# Substitutions in a nanobody against ribosomal protein bS16

The target was small ribosomal subunit protein bS16 from *Chloroflexus aggregans*.

Target sequence: MVKIRLRRTGKTKQPSYRIVVADSRSPRDGKFIETIGYYLPTRQPKVLEVNADRARYWLGVGAQPTDVVVKLLKRVNILDEQGKVVAES

Starting nanobody (VHH), numbered sequentially: EVQLVESGGGLVQPGGSLTLSCAASGSLSSLYAVAWYRQAPGKKRELVAGINSRGSPIYMDSVKGRFTISRDNAKNSVYLQMNSLRAEDTAVYYCAAASSGEYRLSYWGQGTLVTVSS

Backbone model:
């Protein structure tokens, strides 16, 4: 199963995350296929950036976002309130 | 409704090549992306390769450099060229697609068997 999940980065006082595509059946935990964005929740203003084209692509080939990633994708309007992929306007 | 039909499977020796085809009954351009999945005996179905509406491919590491995915909108088809085949590539290969606006695959073909054996 291919998933879209957060991967914690940094050793500093402020947590930061990459949004990554990974194969959950990999024999080695933490291996990932592609970074599609990042999330810096302690910044002011908070930083959330997602490559919409890559996110839509991986969603379209069956990658499954975690619940947290679904919320982030809704925040940046890649998913709508029902969790459907938003067409680019 | 879109129907997907795979073809091109068969028996091939290690190191050999096969081309799989996925013919769509509806307009292929209305699908966001098309993916090839495979399922080996006793294993879960796994993603192999995908291609989006602009022809940009992705490949899983296990097949990168050996498989090539392509699409032909005029023939309403997606192809998987499989080279340097190995025994571990033996599986039923499925063509799958997501409807617009969904992140879940909702269209699947019946599958075509590929057997790699000497």
């Amino acid at each position: 199963m291919v998933k879209i999940r957060l991967r914690r980065t940094g050793k500093t006082k402020q947590p930061s995350y990459r949004i990554v595509v990974a194969d959950s059946r990999s024999p080695r935990d933490g291996k990932f296929i592609e970074t599609i964005g990042y999330y810096l929740p302690t910044r002011q203003p908070k930083v959330l950036e997602v490559n919409a084209d890559r996110a839509r692509y991986w969603l379209g080939v069956g990658a499954q976002p975690t619940d947290v990633v679904v919320k982030l994708l809704k925040r940046v309007n890649i998913l709508d309130e029902q969790g459907k992929v938003v067409a680019e306007s | 409704e879109v129907q997907l039909v795979e073809s091109g499977g068969g028996l091939v020796q290690p190191g050999g090549s096969l081309t799989l085809s996925c013919a769509a009954s509806g307009s292929l351009s209305s699908l966001y992306a098309v993916a090839w999945y495979r399922q080996a005996p006793g294993k879960k179905r796994e993603l192999v390769a995908g291609i989006n509406s602009r022809g940009s491919p992705i490949y899983m590491d296990s097949v990168k450099g050996r498989f090539t995915i392509s699409r032909d909108n005029a023939k309403n088809s997606v192809y998987l060229q499989m080279n340097s085949l190995r025994a571990e590539d033996t599986a039923v290969y499925y063509c799958a697609a997501a409807s617009s606006g969904e992140y879940r695959l909702s269209y699947w073909g019946q599958g075509t068997l590929v057997t790699v054996s000497s």

All structures and binding outcomes described here were computed rather than measured.

## Step 1: proline in place of Ile51, phenylalanine in place of Leu105

The binder's Ile51, in CDR2, grazed target Tyr57, while Leu105, in CDR3, rested against target Val61 and Gly62. The variant showed greatly reduced predicted binding and had no reliable pose. Proline may have distorted the strand, or phenylalanine crowded the target. Neither was kept.

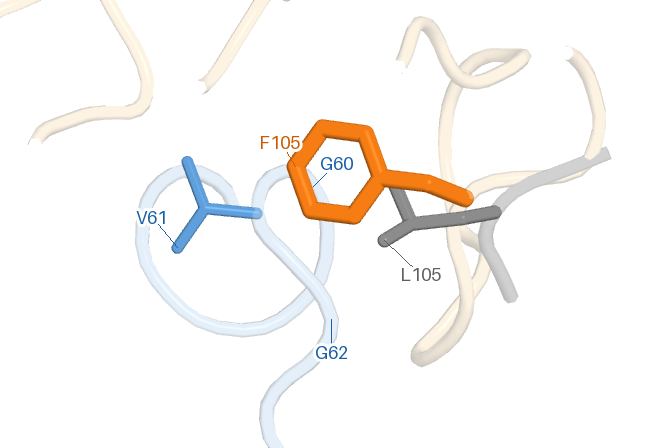
Phenylalanine (orange) in place of Leu105 (gray), overlaid on the starting pose, with target Gly60, Val61 and Gly62 (blue). In every panel, a dashed line is a polar contact in that particular model; the text goes by what most predictions agree on, which may be fewer bonds.

## Step 2: valine in place of Ile51, threonine in place of Glu102

The binder's Ile51 made only marginal contact, whereas Glu102, in CDR3, formed a salt bridge with target Lys84. When both substitutions were introduced, predicted binding improved, and this variant became the parent, the design to beat.

Val51 still grazed target Tyr57, and Thr102 had no steady partner. Binder Tyr32 also lost its contact with target Gly60, Arg54 its salt bridge to target Asp53, and Ile58 its backbone hydrogen bond to target Tyr57. These contacts did not explain the gain.

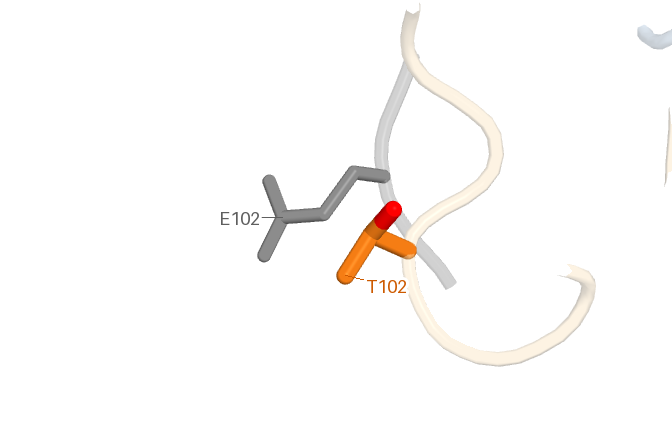
Threonine in place of Glu102, with the old binder overlaid on the new pose and no target residue near enough to draw.

## Step 3: serine in place of Asn52, arginine in place of Ser56

Both original CDR2 residues hydrogen-bonded through their backbones to target Tyr57, and Asn52 also lay against it. Following the substitutions, the modelled complex was far less stable, with no dependable arrangement. Lost asparagine packing or arginine's bulk could have disturbed the loop around the tyrosine.

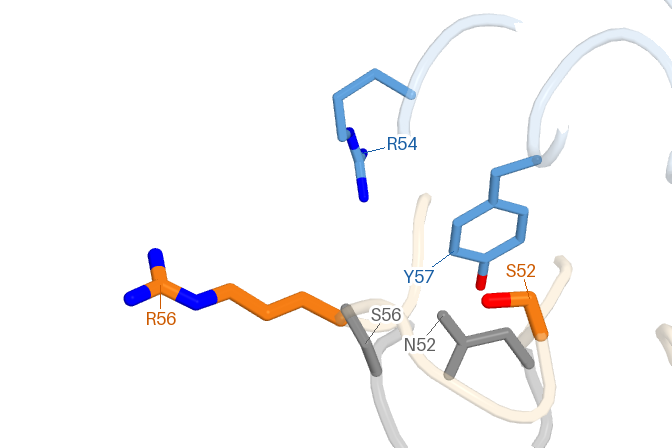
Serine in place of Asn52 and arginine in place of Ser56, overlaid on the parent's pose beside target Arg54 and Tyr57.

## Step 4: isoleucine in place of Val51, serine in place of Ala98

The binder's Val51 lightly touched target Tyr57, and Ala98, in CDR3, just reached target Gly60. The predicted result was an improvement, and both substitutions were carried forward.

The restored Ile51 remained a marginal contact, but Ser98 sat against target Gly60 and hydrogen-bonded to its backbone. Glycine leaves its main chain accessible to a small hydroxyl, so this bond plausibly helped, although serine was not tested alone.

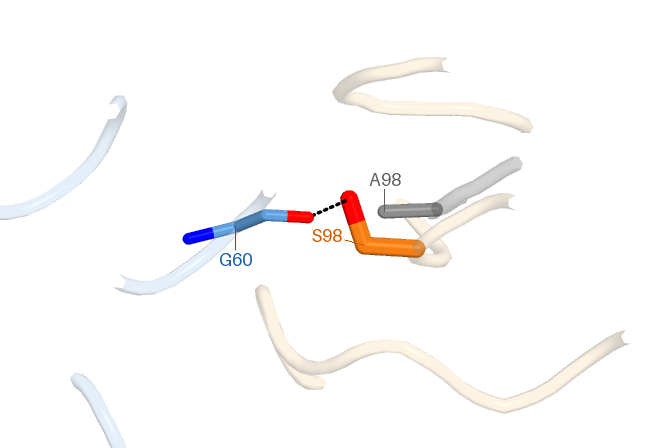
Serine in place of Ala98, beside target Gly60.

## Step 5: glutamine in place of Ile58

Ile58, in CDR2, nestled against target Tyr57, Trp58 and Val61. The glutamine variant showed much weaker predicted binding and could not be placed reliably. A polar amide was probably a poor match for this aromatic and aliphatic patch.

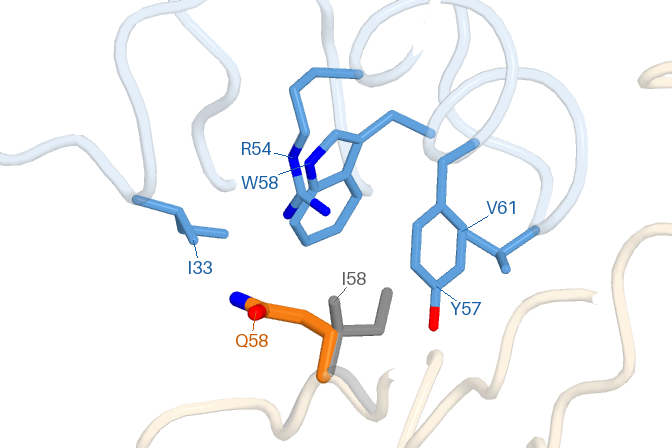
Glutamine in place of Ile58, overlaid on the parent's pose near target Tyr57, Trp58 and Val61.

## Step 6: aspartate in place of Tyr32, serine in place of Leu105

In this parent, CDR1's Tyr32 lay across target Arg56, Tyr57 and Gly60 and hydrogen-bonded to the Tyr57 backbone. Binder Leu105 covered target Gly60, Val61 and Gly62. With the pair introduced, predicted binding declined sharply, leaving no trustworthy pose. Short polar side chains presumably could not replace the lost packing surface.

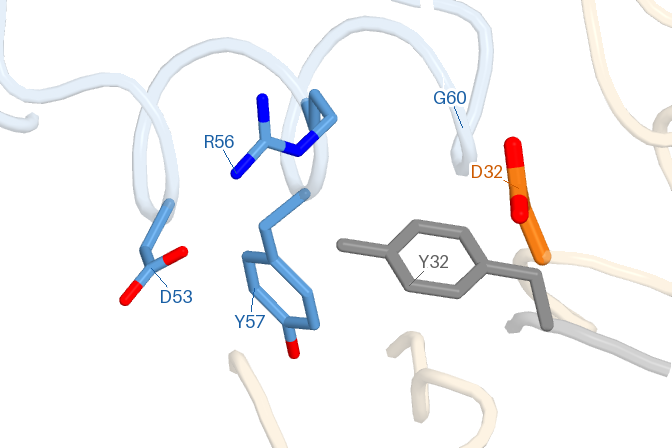
Aspartate in place of Tyr32, with target Asp53, Arg56, Tyr57 and Gly60.

## Step 7: tryptophan in place of Ile51

The binder's Ile51 only brushed target Tyr57. Following this single substitution, the computed complex was much less stable and its geometry uncertain. This side chain usually points into a nanobody's core, where a large ring could have displaced CDR2.

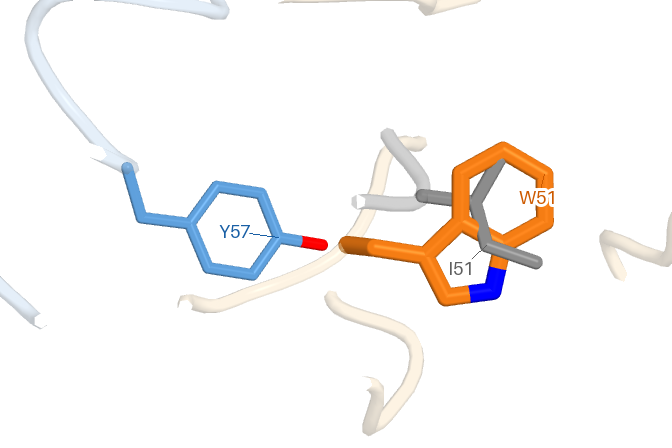
Tryptophan in place of Ile51, overlaid on the parent's pose near target Tyr57.

## Step 8: isoleucine in place of Ser56

The backbone of binder Ser56 hydrogen-bonded to target Tyr57. The prediction was a major setback, with no credible pose. Although the bond came from the main chain, a larger, nonpolar side chain may have upset the turn that positioned it.

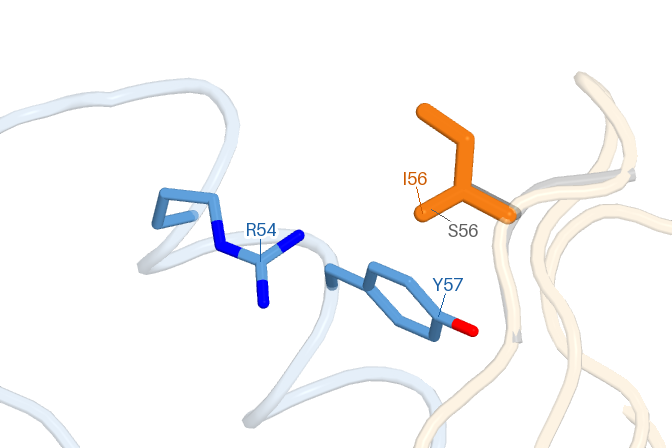
Isoleucine in place of Ser56, overlaid on the parent's pose beside target Arg54 and Tyr57.

## Step 9: tryptophan in place of Ile51, asparagine in place of Ser98

The binder's Ile51 skimmed target Tyr57, and Ser98 bonded to the backbone of target Gly60. The variant showed greatly reduced predicted binding and no settled placement. Tryptophan alone had done the same, so little could be learned about asparagine.

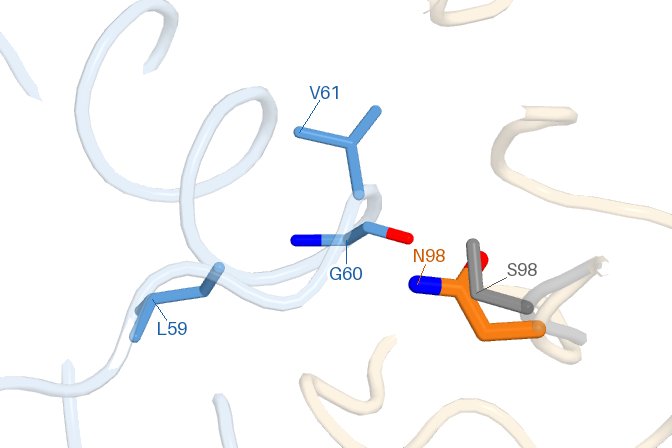
Asparagine in place of Ser98, overlaid on the parent's pose near target Leu59, Gly60 and Val61.

## Step 10: leucine in place of Ile51, threonine in place of Leu105

The binder's Ile51 just reached target Tyr57, while Leu105 spanned target Gly60 to Gly62. When these substitutions entered the parent, predicted binding fell steeply, and no reliable complex emerged. Threonine offered less nonpolar surface, and leucine's different branching may have fitted poorly beneath CDR2.

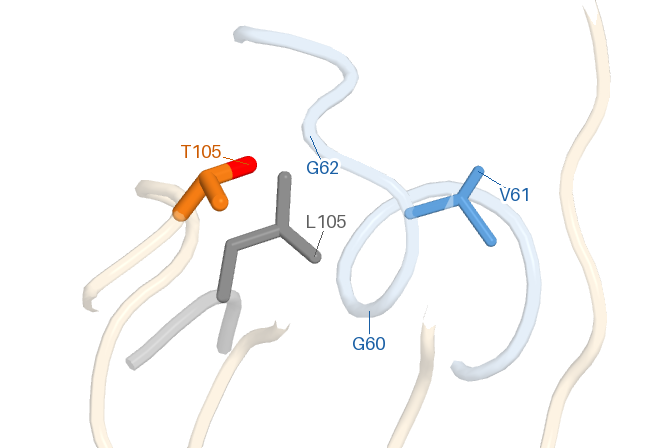
Threonine in place of Leu105, with target Gly60, Val61 and Gly62.

## Step 11: tyrosine in place of Ser100

Ser100, in CDR3, had no consistent contact with the target. Following the substitution, the modelled complex was more stable, and the variant became the parent. Tyr100 had no steady partner either, so its contacts did not explain the gain. An effect on the loop's shape was one possibility.

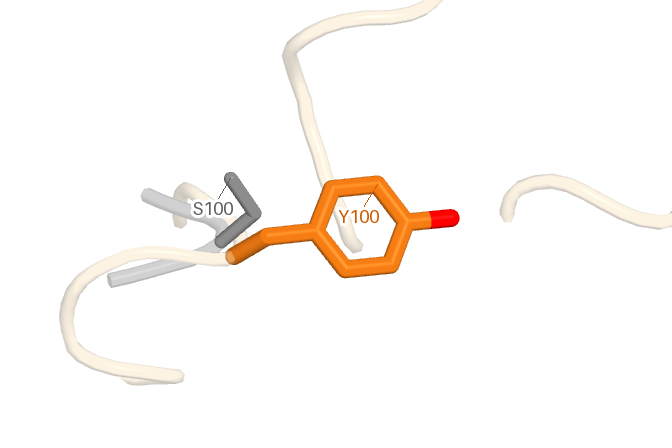
Tyrosine in place of Ser100, with no target residue near enough to draw.

## Step 12: phenylalanine in place of Tyr32, valine in place of Ile58

The binder's Tyr32 contacted target Arg56, Tyr57 and Gly60 and bonded to the Tyr57 backbone, while Ile58 met target Tyr57, Trp58 and Val61. The predicted change was roughly neutral, and the parent was retained.

Phe32 kept the ring contacts without the hydrogen bond, and Val58 kept target Tyr57 and Trp58 but lost Val61. Nonpolar packing seemed to matter more here than the hydroxyl or isoleucine's extra reach.

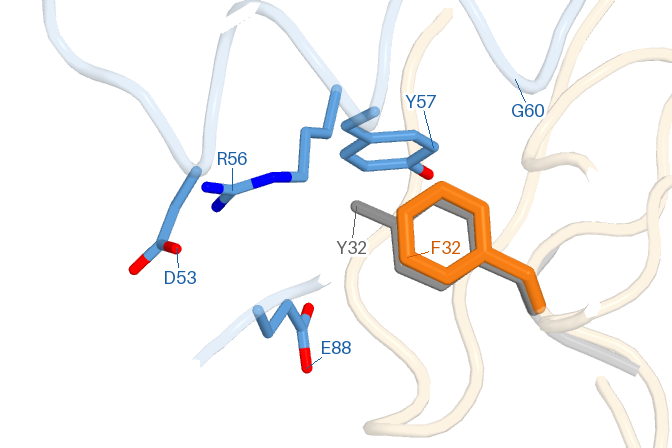
Phenylalanine in place of Tyr32, near target Arg56, Tyr57 and Gly60.

## Step 13: tyrosine in place of Gly50

Gly50, in CDR2, hydrogen-bonded through its backbone to target Tyr57. The tyrosine variant showed far weaker predicted binding, with no dependable pose. There was probably no room for a ring where the target approached the main chain so closely.

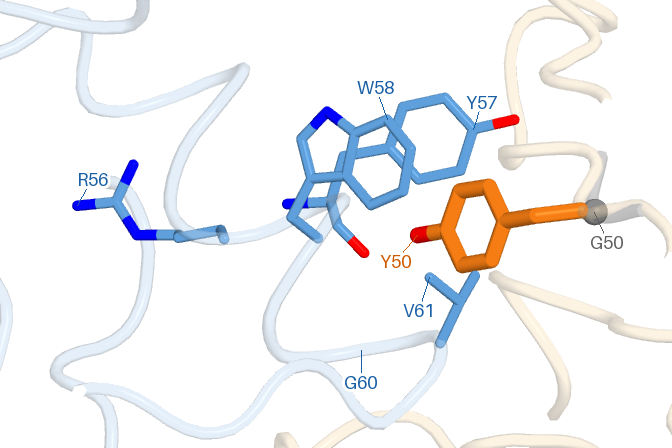
Tyrosine in place of Gly50, overlaid on the parent's pose near target Tyr57, Trp58 and Val61.

## Step 14: threonine in place of both Ser56 and Leu105

The binder's Ser56 bonded to target Tyr57, and Leu105 covered target Gly60 to Gly62. With both threonines introduced, predicted binding declined.

Thr56 kept the backbone bond and also leaned on target Tyr57, but Thr105 reached only Val61. Binder Tyr32 and Ala33 let go of target Tyr57 and picked up Val85 and Gly60 respectively, while binder Arg54 regained its salt bridge to target Asp53. Reduced coverage at 105 was a plausible cause, though not isolated.

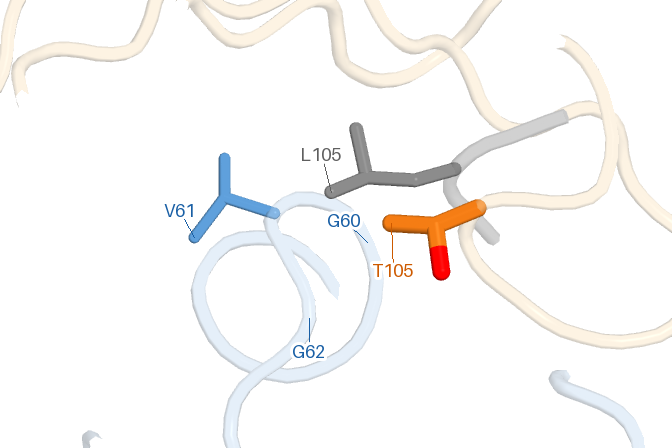
Threonine in place of Leu105, beside target Gly60, Val61 and Gly62.

## Step 15: leucine in place of Ala33

Ala33, in CDR1, sat against target Tyr57. Following the substitution, the computed complex was far less stable and lacked a clear pose. Leucine likely overfilled a space suited to a methyl group.

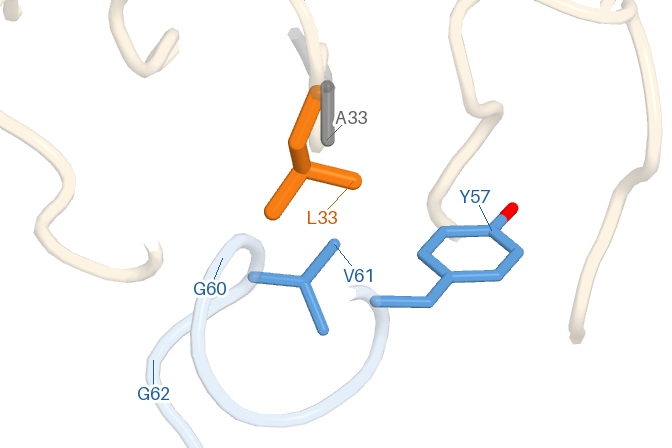
Leucine in place of Ala33, overlaid on the parent's pose near target Tyr57, Gly60 and Val61.

## Step 16: leucine in place of Ile51, valine in place of Ile58

In this parent, the backbone of binder Ile51 hydrogen-bonded to target Tyr57, and Ile58 contacted target Tyr57, Trp58 and Val61. The predicted outcome was a large setback, without a reliable placement.

Val58 had been tolerated alongside Phe32, so suspicion fell on Leu51, which was also present in step 10. Position 51 appeared to prefer the beta-branched shape of isoleucine or valine.

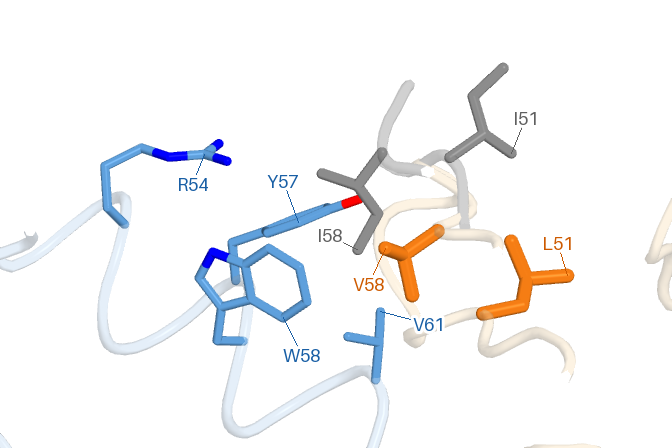
Leucine in place of Ile51 and valine in place of Ile58, near target Tyr57, Trp58 and Val61.

## Step 17: glycine in place of Ala33, tyrosine in place of Thr102

The binder's Ala33 rested on target Tyr57, and Thr102 grazed target Val85. The variant showed much reduced predicted binding.

Gly33 only brushed target Gly60 and Val61, while Tyr102 lay against target Lys84. Binder Ile51 lost its bond to target Tyr57, and Ile58 its contact with target Val61. Removing the methyl may have loosened the fit around Tyr57, but Tyr102 could also have contributed.

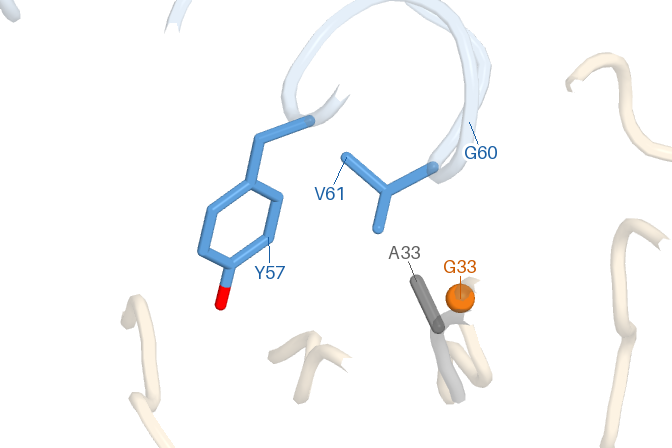
Glycine in place of Ala33, with target Tyr57, Gly60 and Val61.

## Step 18: valine in place of Ala35

Ala35, in CDR1, met target Val61. When valine was introduced, predicted binding declined. Val35 kept that contact, but binder Ile51 lost its bond to target Tyr57, and Asp61 its salt bridge to target Lys31. The added bulk may have nudged the surfaces out of register.

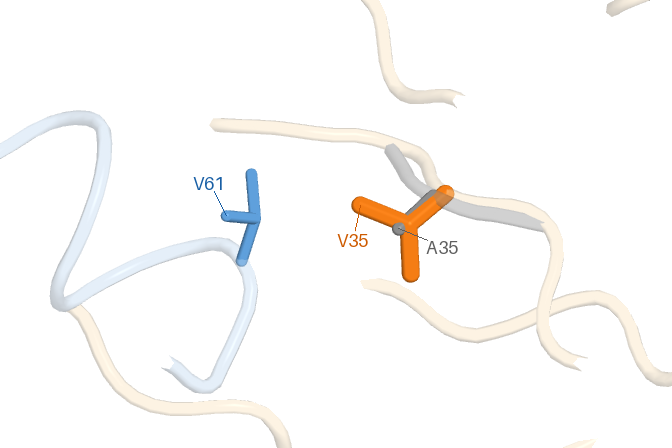
Valine in place of Ala35, beside target Val61.

## Step 19: methionine in place of Gly50, isoleucine in place of Pro57

In CDR2, Gly50 bonded through its backbone to target Tyr57, which binder Pro57 scarcely reached. Following the substitutions, the modelled complex was much less stable, with no convincing pose. Crowding at position 50 would agree with step 13, although losing proline's rigidity might also have mattered.

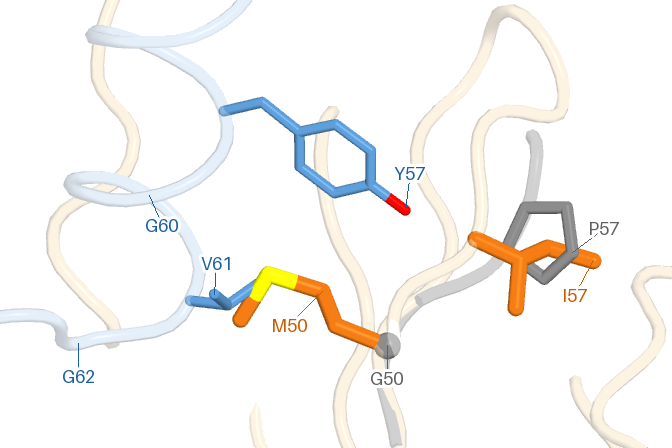
Methionine in place of Gly50 and isoleucine in place of Pro57, overlaid on the parent's pose near target Tyr57, Gly60 and Val61.

## The best design and what the target wants

The step 11 variant was best overall, with a confidently modelled interface and far better predicted binding than the start. It carried serine in place of Ala98, tyrosine in place of Ser100 and threonine in place of Glu102.

Final sequence: EVQLVESGGGLVQPGGSLTLSCAASGSLSSLYAVAWYRQAPGKKRELVAGINSRGSPIYMDSVKGRFTISRDNAKNSVYLQMNSLRAEDTAVYYCAASSYGTYRLSYWGQGTLVTVSS

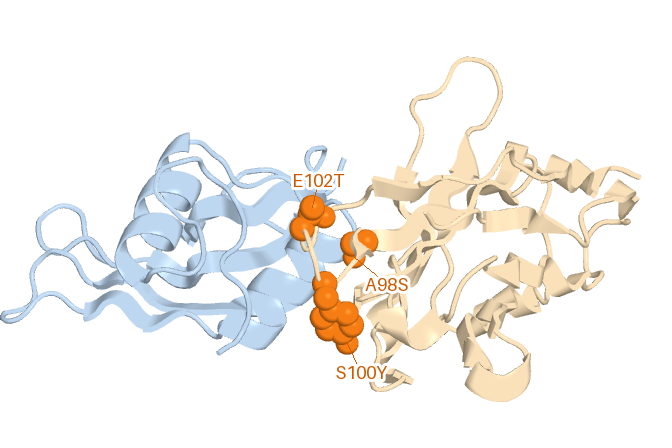
The final complex, with the target pale blue, the binder pale orange and side chains that differ from the start as orange spheres.

The predictions favored a close fit around the target helix bearing Tyr57, Gly60 and Val61. Binder backbone at 50, 51, 52 and 56 hydrogen-bonded to Tyr57, and did best with glycine at 50, isoleucine or valine at 51, and Asn52 and Ser56 retained. Around these, the favored binder had an aromatic ring at 32, alanines at 33 and 35, a branched nonpolar residue at 58, serine at 98 and leucine at 105. Tyr100 and Thr102 were part of it without evident contact roles.

Other contacts went untested: binder Tyr37 bonded to the target's Val61 backbone, Glu46 and Asp61 paired with target Arg25 and Lys31, Leu47 and Met60 covered target Val2, and Tyr103 met target Arg56, Val85 and Ala87.

The predictions argued against added bulk at binder positions 33, 35, 50, 51 and 56, and against a polar residue at 58. Less certainly, because the evidence came from paired substitutions, they disfavored leucine at 51, glycine at 33 and short polar side chains at 32 and 105.